# Fitting a minibinder to ribosomal protein mL53

How can one binder surface match both greasy side chains and a cluster of charges? That is the problem posed by this site on large ribosomal subunit protein mL53 from Thalassiosirophycidae, where exposed nonpolar residues lie beside helices bearing arginines and acidic groups.

Target sequence, possibly one domain of the protein: MPLKVTKDMSSHLIKYIRTVDISFNPFDMRTRSARELLRQINVDRYRRANPKLKIKTNILSTPHAPSVKFAFVDGTDKNFDSKEFLADEMLMDVWRTAMKMDDDFELEGKNVEDM

The starting binder has 87 residues and faces the site with a four-stranded sheet.

Starting sequence: PKKYMEYFEIYVYDEEEKKNYRVYLLFEVDFDYSAILYARIEGVPEGAFAQEDTEDYDEDDVDEVKELLIKEIKKLVKKVLKEVRNQ

Folding the sequences together gives this model.
């Protein structure tokens, strides 16, 4: 298991995320990664680290493809067709994007908590 | 591993309609993160879920977490049924 993003690091990086929109039918076989993502990210550690974080869920009883969207503090979005990805794959991509923002903020003398 | 999943069902009584609703439940836990209980209400398109952080729980406490989430999901199911009635 890679140790490149620790709990401390992800608690900092979550500050670059404004919203997470997750929509799925939990009883559909295609939704395992979306369920896992919700289980991992909707936790008190992240809410404490980022009080502005909003996790919006739409739990449906009808068949439909699961969808996941991350919105970042700079207004950019990442959309995943989550049946095509493991939860860890989506999160690593999100963390890499947040790390780039963190590097940019440091170079510009900006503080993410001001966003 | 610190994970497992269980499907089961309960009945939730709606006192306004005097009707029992069959509710299909999916319980999932990963003790490194959280536990979630998802609800599908038979004949109702809206669902519900309840979630509990588990990082501070002992892995032997699975029944405790499950019972806490069942209590919460019953409340949420009744709320959904009330909202559906008022649409």
């Amino acid at each position: 298991m890679p140790l490149k993003v620790t709990k401390d690091m992800s608690s900092h990086l979550i500050k670059y995320i404004r919203t997470v929109d997750i929509s799925f039918n939990p009883f559909d076989m295609r939704t395992r990664s979306a369920r896992e993502l919700l289980r991992q990210i909707n936790v008190d550690r992240y809410r404490r680290a980022n009080p502005k974080l909003k996790i919006k869920t739409n739990i449906l009883s009808t068949p439909h493809a699961p969808s996941v969207k991350f919105a970042f503090v700079d207004g950019t979005d990442k959309n995943f067709d989550s049946k095509e990805f493991l939860a860890d794959e989506m999160l690593m991509d999100v963390w890499r994007t947040a790390m780039k923002m963190d590097d940019d903020f440091e170079l510009e003398g900006k503080n993410v908590e001001d966003m | 591993p610190k994970k497992y999943m269980e499907y089961f069902e309960i009945y939730v009584y709606d006192e306004e309609e005097k009707k029992n609703y069959r509710v299909y439940l999916l319980f999932e836990v990963d003790f490194d993160y959280s536990a979630i209980l998802y609800a599908r209400i038979e004949g109702v398109p809206e669902g519900a879920f309840a979630q509990e952080d588990t990082e501070d729980y002992d892995e032997d406490d699975v029944d405790e977490v499950k019972e806490l989430l069942i209590k919460e999901i019953k409340k949420l199911v009744k709320k959904v049924l009330k909202e559906v009635r008022n649409q």

Every effect described rests on an interface score for a predicted structure, so structures and outcomes alike are computed, not measured. Each candidate adds one mutation to the best design so far, called the reference, and is compared with it.

## The sheet opposite the target's charged residues

Binder S34, on strand 3, hydrogen-bonds to the backbone of target R39. What does S to Y at position 34 do?

Result: Predicted affinity falls sharply, and no reliable binding pose emerges. The ring may be too bulky for a spot so near the target's backbone.

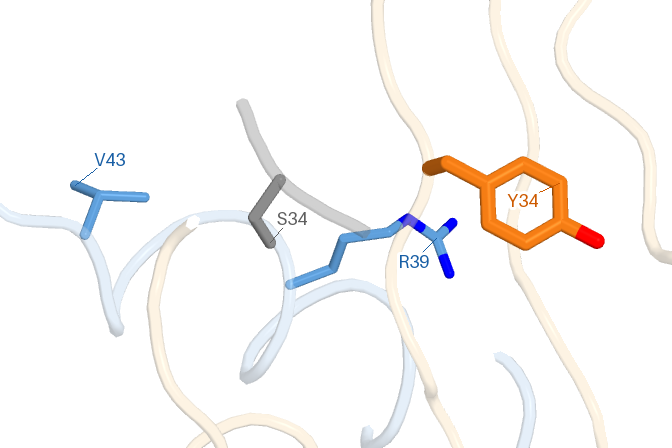
S to Y at position 34, laid onto the reference pose near target R39 and V43, with the old side chain gray, the new one orange and target residues blue. Each close-up shows one of several predicted models, with close polar atoms joined by dashes; the discussion ignores those that don't recur across predictions.

On strand 4, binder D53 rests against target D44 and hydrogen-bonds to its backbone, although both are negative. How does D to I at position 53 fare?

Result: The modelled interaction gets much weaker, and the binder's placement becomes uncertain. Losing a polar contact probably costs more than relieving the repulsion gains.

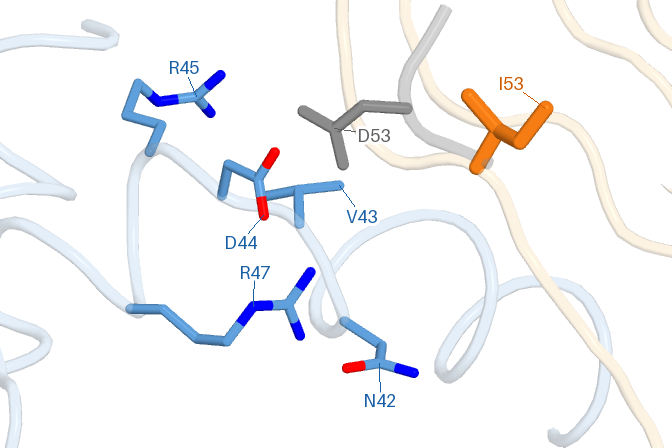
D to I at position 53, overlaid on the reference pose near target V43, D44 and R45.

Binder V29, on strand 2, only grazes target R39. What follows from V to Q at position 29?

Result: This candidate is far inferior by the score. Q29 makes no lasting target contact. Elsewhere, binder K3 pairs with target E36 but nears the positive R39, binder L26 gains target P26, and binder Y38 loses target F27. Valine favors strands, so its removal may unsettle the sheet.

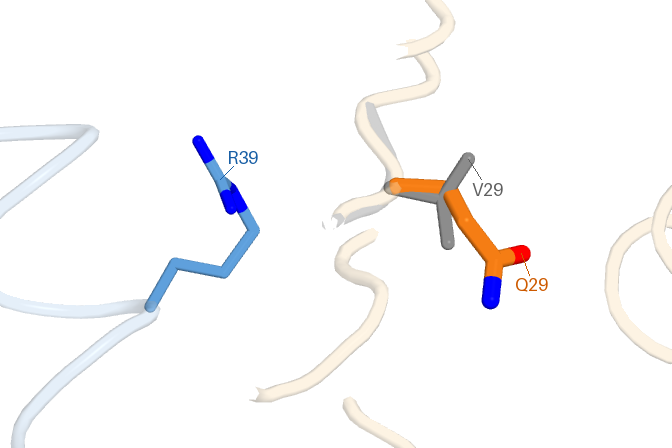
V to Q at position 29, with target R39.

Next door, binder E28 lies against target R35 and R39, forming salt bridges with both. What happens with E to Q at position 28?

Result: Predicted affinity falls steeply, with no dependable pose. Glutamine keeps roughly the same shape, which suggests that the negative charge is what matters.

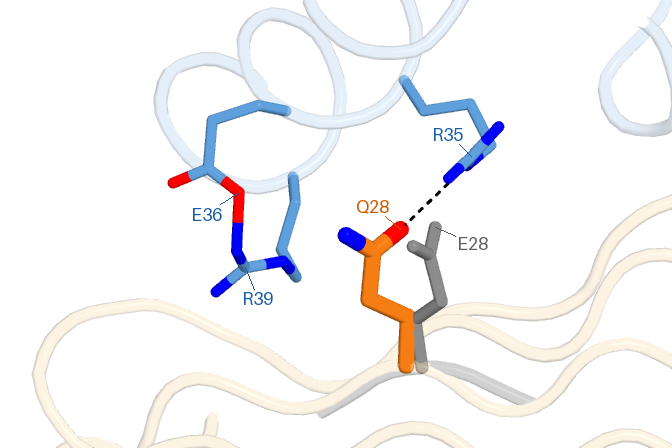
E to Q at position 28, with target R35, E36 and R39.

What about V to K at position 29, replacing the binder valine that brushes target R39?

Result: The modelled interaction is far weaker, and the complex is left unresolved. Lysine may repel R39, but neutral glutamine also does badly, so loss of valine's structural support is the likelier shared cause.

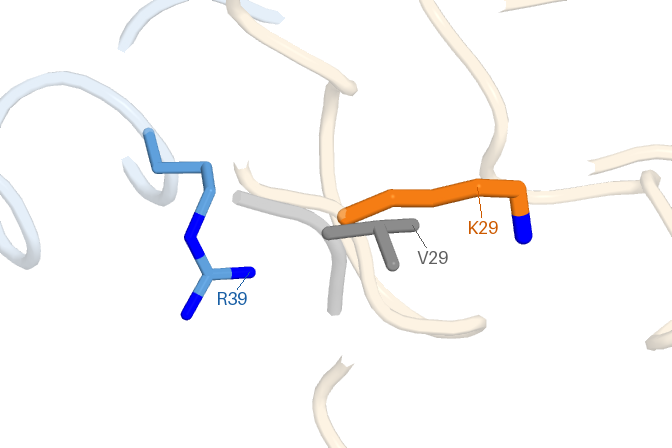
V to K at position 29, with target R39.

## The binder's helix and the target's nonpolar patch

V65, in the binder's helix, has no regular contact with the target. Does V to I at position 65 matter?

Result: Predicted affinity rises, and this candidate becomes the reference. I65 makes no regular contact either, so the interface does not explain the gain.

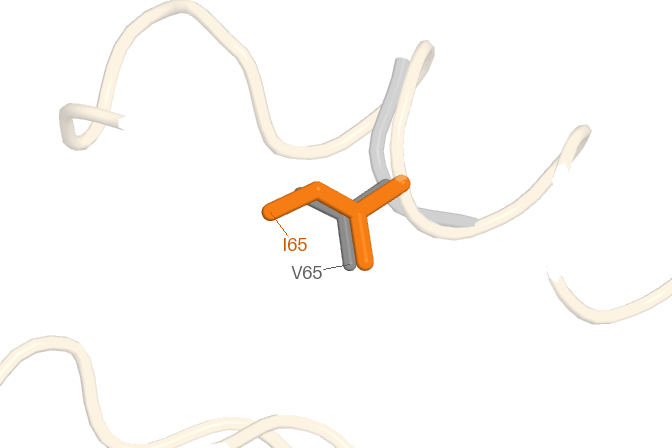
V to I at position 65, with no target residue near enough to draw.

Binder G47, in a loop, shares a backbone hydrogen bond with target I59. What does G to I at position 47 bring?

Result: The modelled interaction gets stronger, and the mutation is kept. In place of that bond, I47 nestles against target P26, F27, I59, L60 and S61. Binder P45 adds a hydrogen bond to target S61, while binder Y24 and F49 lose their packing with target F27 and L38, respectively. Covering the nonpolar patch probably outweighs these losses.

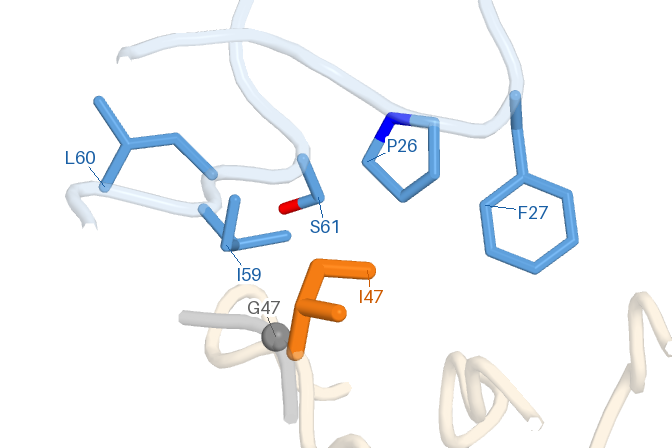
G to I at position 47, with target P26, F27, I59, L60 and S61.

Binder F49, on strand 4, now touches target T57 and I59. How does F to W at position 49 compare?

Result: It is superior by the score and becomes the reference. W49 keeps both contacts and also reaches target L38, suggesting that the larger ring fills the space better.

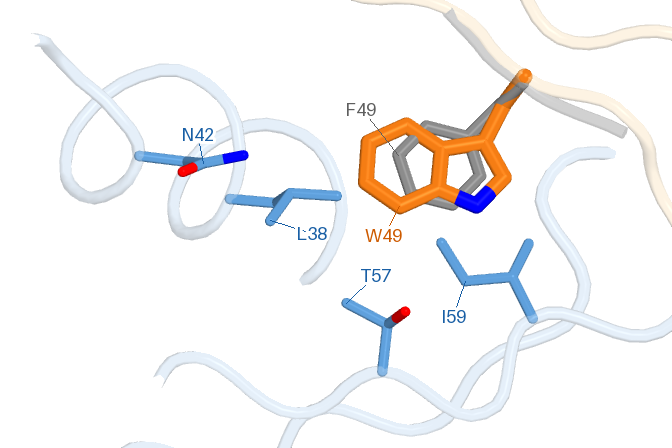
F to W at position 49, with target L38, N42, T57 and I59.

## Strand 3, the helix and the loop

Binder S34 still bonds to the backbone of target R39. What comes of S to L at position 34?

Result: A large fall in predicted affinity follows, without a credible pose. Leucine's side chain cannot make the hydrogen bond and, like tyrosine, may crowd the site.

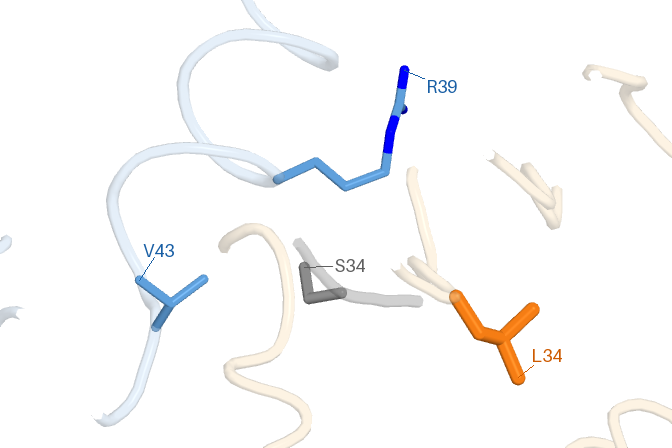
S to L at position 34, laid onto the reference pose near target R39 and V43.

Binder V77 is another helix residue without a persistent target contact. What does V to I at position 77 change?

Result: Predicted affinity holds about level, and the reference stands. I77 likewise finds no partner on the target.

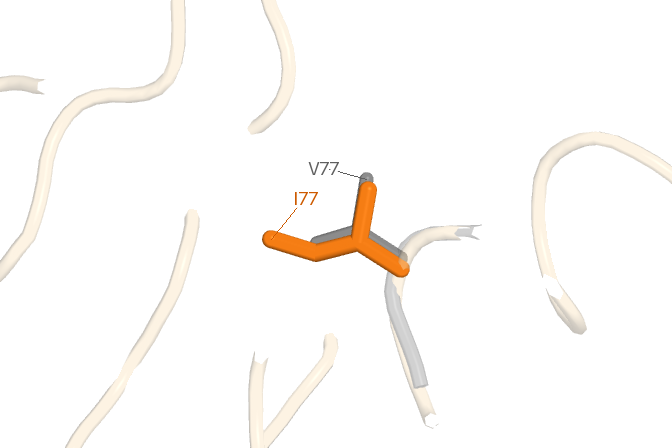
V to I at position 77, with no target residue within drawing range.

In the loop, binder P45 hydrogen-bonds through its backbone to target S61. How does P to L at position 45 turn out?

Result: The candidate roughly ties by the score and is not kept. L45 retains those bonds and touches target T62. Binder D53 gains contact with target V43 and a salt bridge to target R47, and binder E55 leaves target D44. The backbone bonds may matter more here than the side chain.

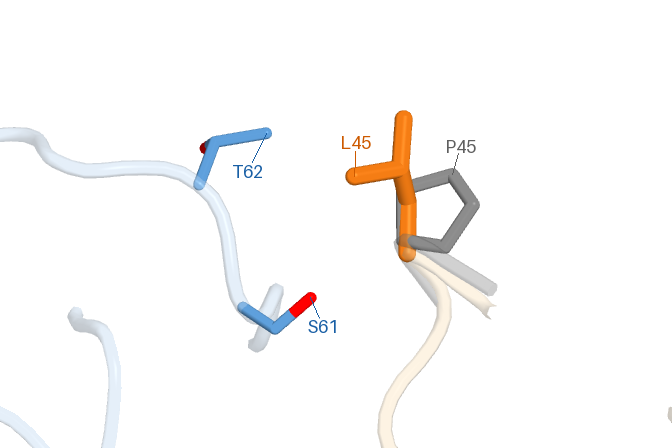
P to L at position 45, with target S61 and T62.

Binder Y38, on strand 3, sits against target F24, P26, F27, R35 and I59. What if Y to F at position 38 removes its hydroxyl?

Result: The modelled interaction is essentially unchanged, so tyrosine stays. F38 touches the same residues, implying that the ring does the work.

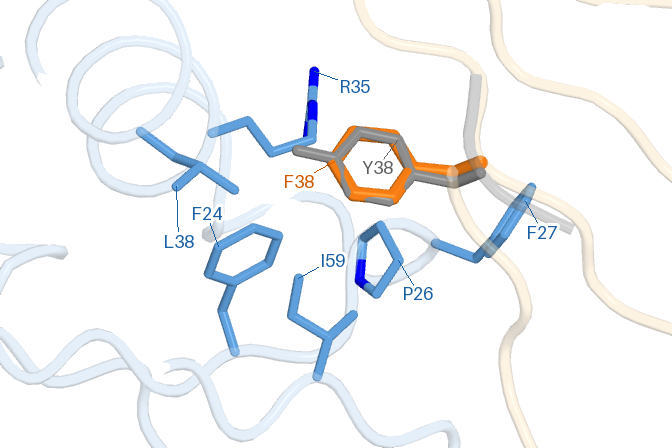
Y to F at position 38, with target F24, P26, F27, R35, L38 and I59.

Binder I47 covers target P26, F27 and I59 through S61. What is the effect of I to L at position 47?

Result: Predicted affinity hardly moves, and isoleucine remains. L47 covers the same patch, so either branching pattern seems to fit. Elsewhere, binder D53 gains target V43, binder Y7 loses target F27, and target S61 loses binder R40's contact and a backbone bond to binder P45.

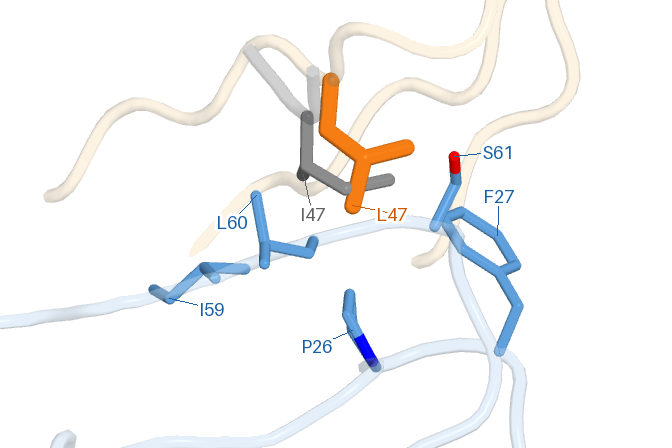
I to L at position 47, with target P26, F27, I59, L60 and S61.

## Across the face of the sheet

Binder E28 bridges target R35 and R39. How do these arginines receive E to Y at position 28?

Result: The candidate is far inferior by the score and cannot be placed with confidence. Aromatic rings can stack on arginine, but tyrosine, like glutamine, apparently cannot replace the charge.

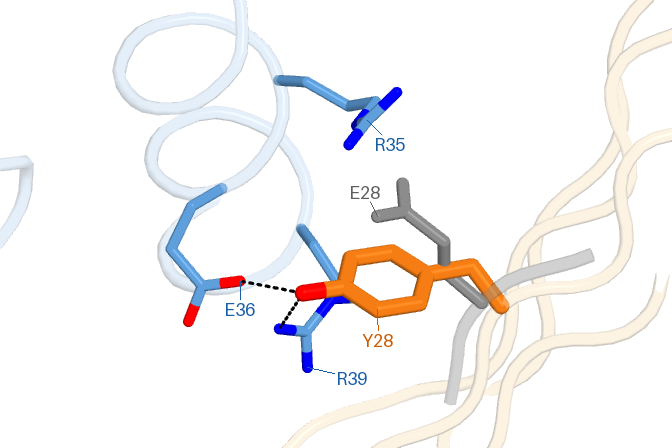
E to Y at position 28, with target R35, E36 and R39.

What happens when S to E at position 34 replaces the binder serine bonded to target R39's backbone?

Result: Predicted affinity falls. E34 lies against target R39 and N42, trading the old hydrogen bond for one to N42. Binder Y33 gains target V43, but binder Q51 loses its bonds and packing with N42. The longer side chain seems to displace a useful neighbor.

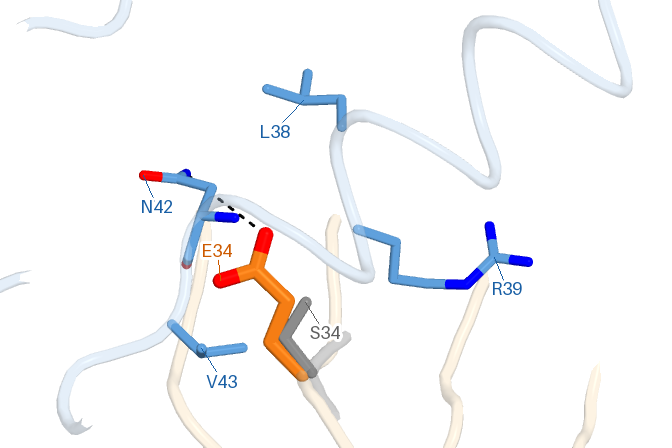
S to E at position 34, with target L38, R39, N42 and V43.

Binder D53 touches the like-charged target D44 and bonds to its backbone. What does D to H at position 53 do?

Result: The modelled interaction gets weaker. H53 touches target V43 and D44 without the hydrogen bond, while binder E55 moves away from D44 and loses its salt bridge to target R48. As with isoleucine, the backbone bond appears worth more than avoiding repulsion.

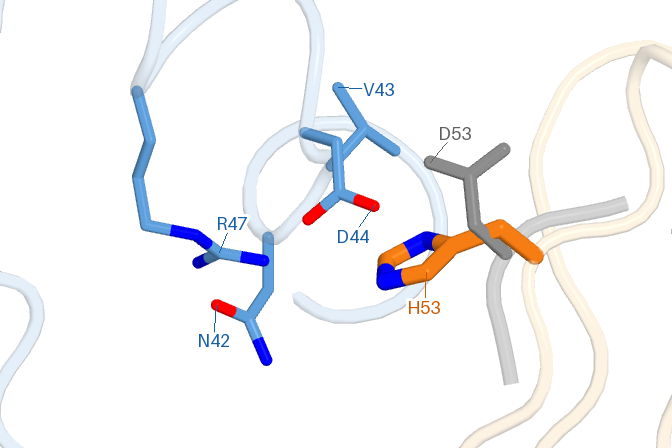
D to H at position 53, with target N42, V43, D44 and R47.

Binder Y24, on strand 2, only skims target F27. Where does Y to M at position 24 lead?

Result: The score is about the same, and tyrosine is retained. M24 settles against F27, but this contact seems to add little.

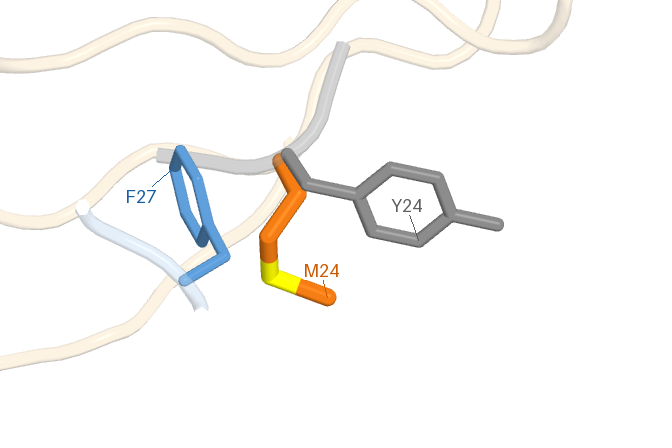
Y to M at position 24, with target F27.

How does S to Q at position 34 fare, putting a neutral amide where the binder's serine meets target R39's backbone?

Result: It is inferior by the score. Q34 touches target R39 and N42 and bonds to N42's backbone instead. Again binder Y33 gains target V43 and binder Q51 loses N42. The parallel with glutamate points to size more than charge.

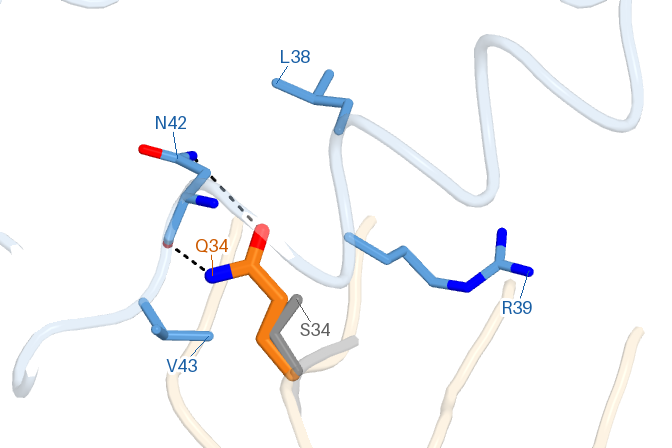
S to Q at position 34, with target L38, R39, N42 and V43.

On strand 1, binder Y7 leans on target F27. What follows from Y to K at position 7?

Result: Predicted affinity is little changed, and the mutation is not adopted. K7 holds no target contact, so this ring's packing appears dispensable.

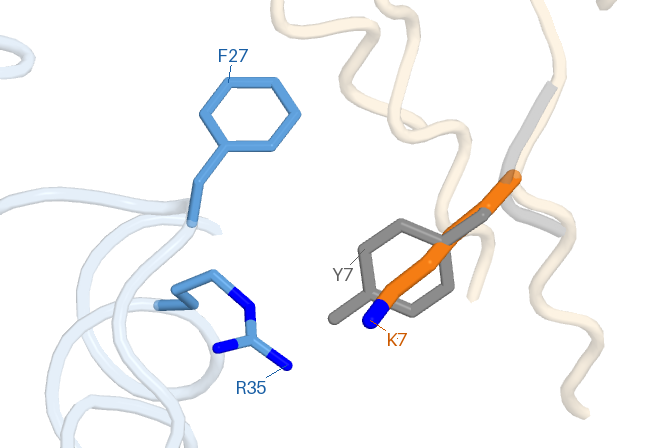
Y to K at position 7, with target F27 and R35.

## The whole interface

The best design carries V to I at position 65, G to I at position 47 and F to W at position 49. Its modelled interface is confident, and its predicted affinity is far above that of the start.

Final sequence: PKKYMEYFEIYVYDEEEKKNYRVYLLFEVDFDYSAILYARIEGVPEIAWAQEDTEDYDEDDVDEIKELLIKEIKKLVKKVLKEVRNQ

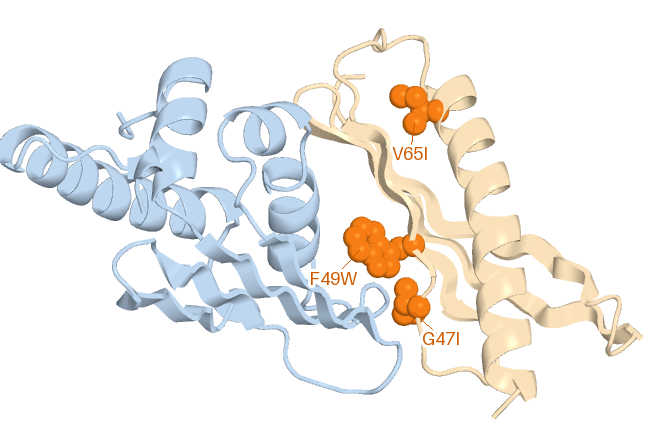
The final complex, with the target pale blue, the binder pale orange and side chains that differ from the start as orange spheres.

The predictions favor nonpolar cover for the target surface around P26, F27, L38 and I59: isoleucine or leucine at binder position 47, tryptophan at 49, and tyrosine or phenylalanine at 38. On the polar side, they favor binder E28 against target R35 and R39, a small S34 that bonds to the target backbone and leaves room for binder Q51, and binder D53 bonded to the backbone of target D44.

They also prefer binder V29 and I65, for reasons that direct contacts do not establish, and tolerate the mutations tried at 7, 24, 45 and 77. The changes they disfavor are neutralizing position 28, putting a long polar side chain at 29, enlarging 34 and giving up the hydrogen bond at 53 to remove a like-charge pair.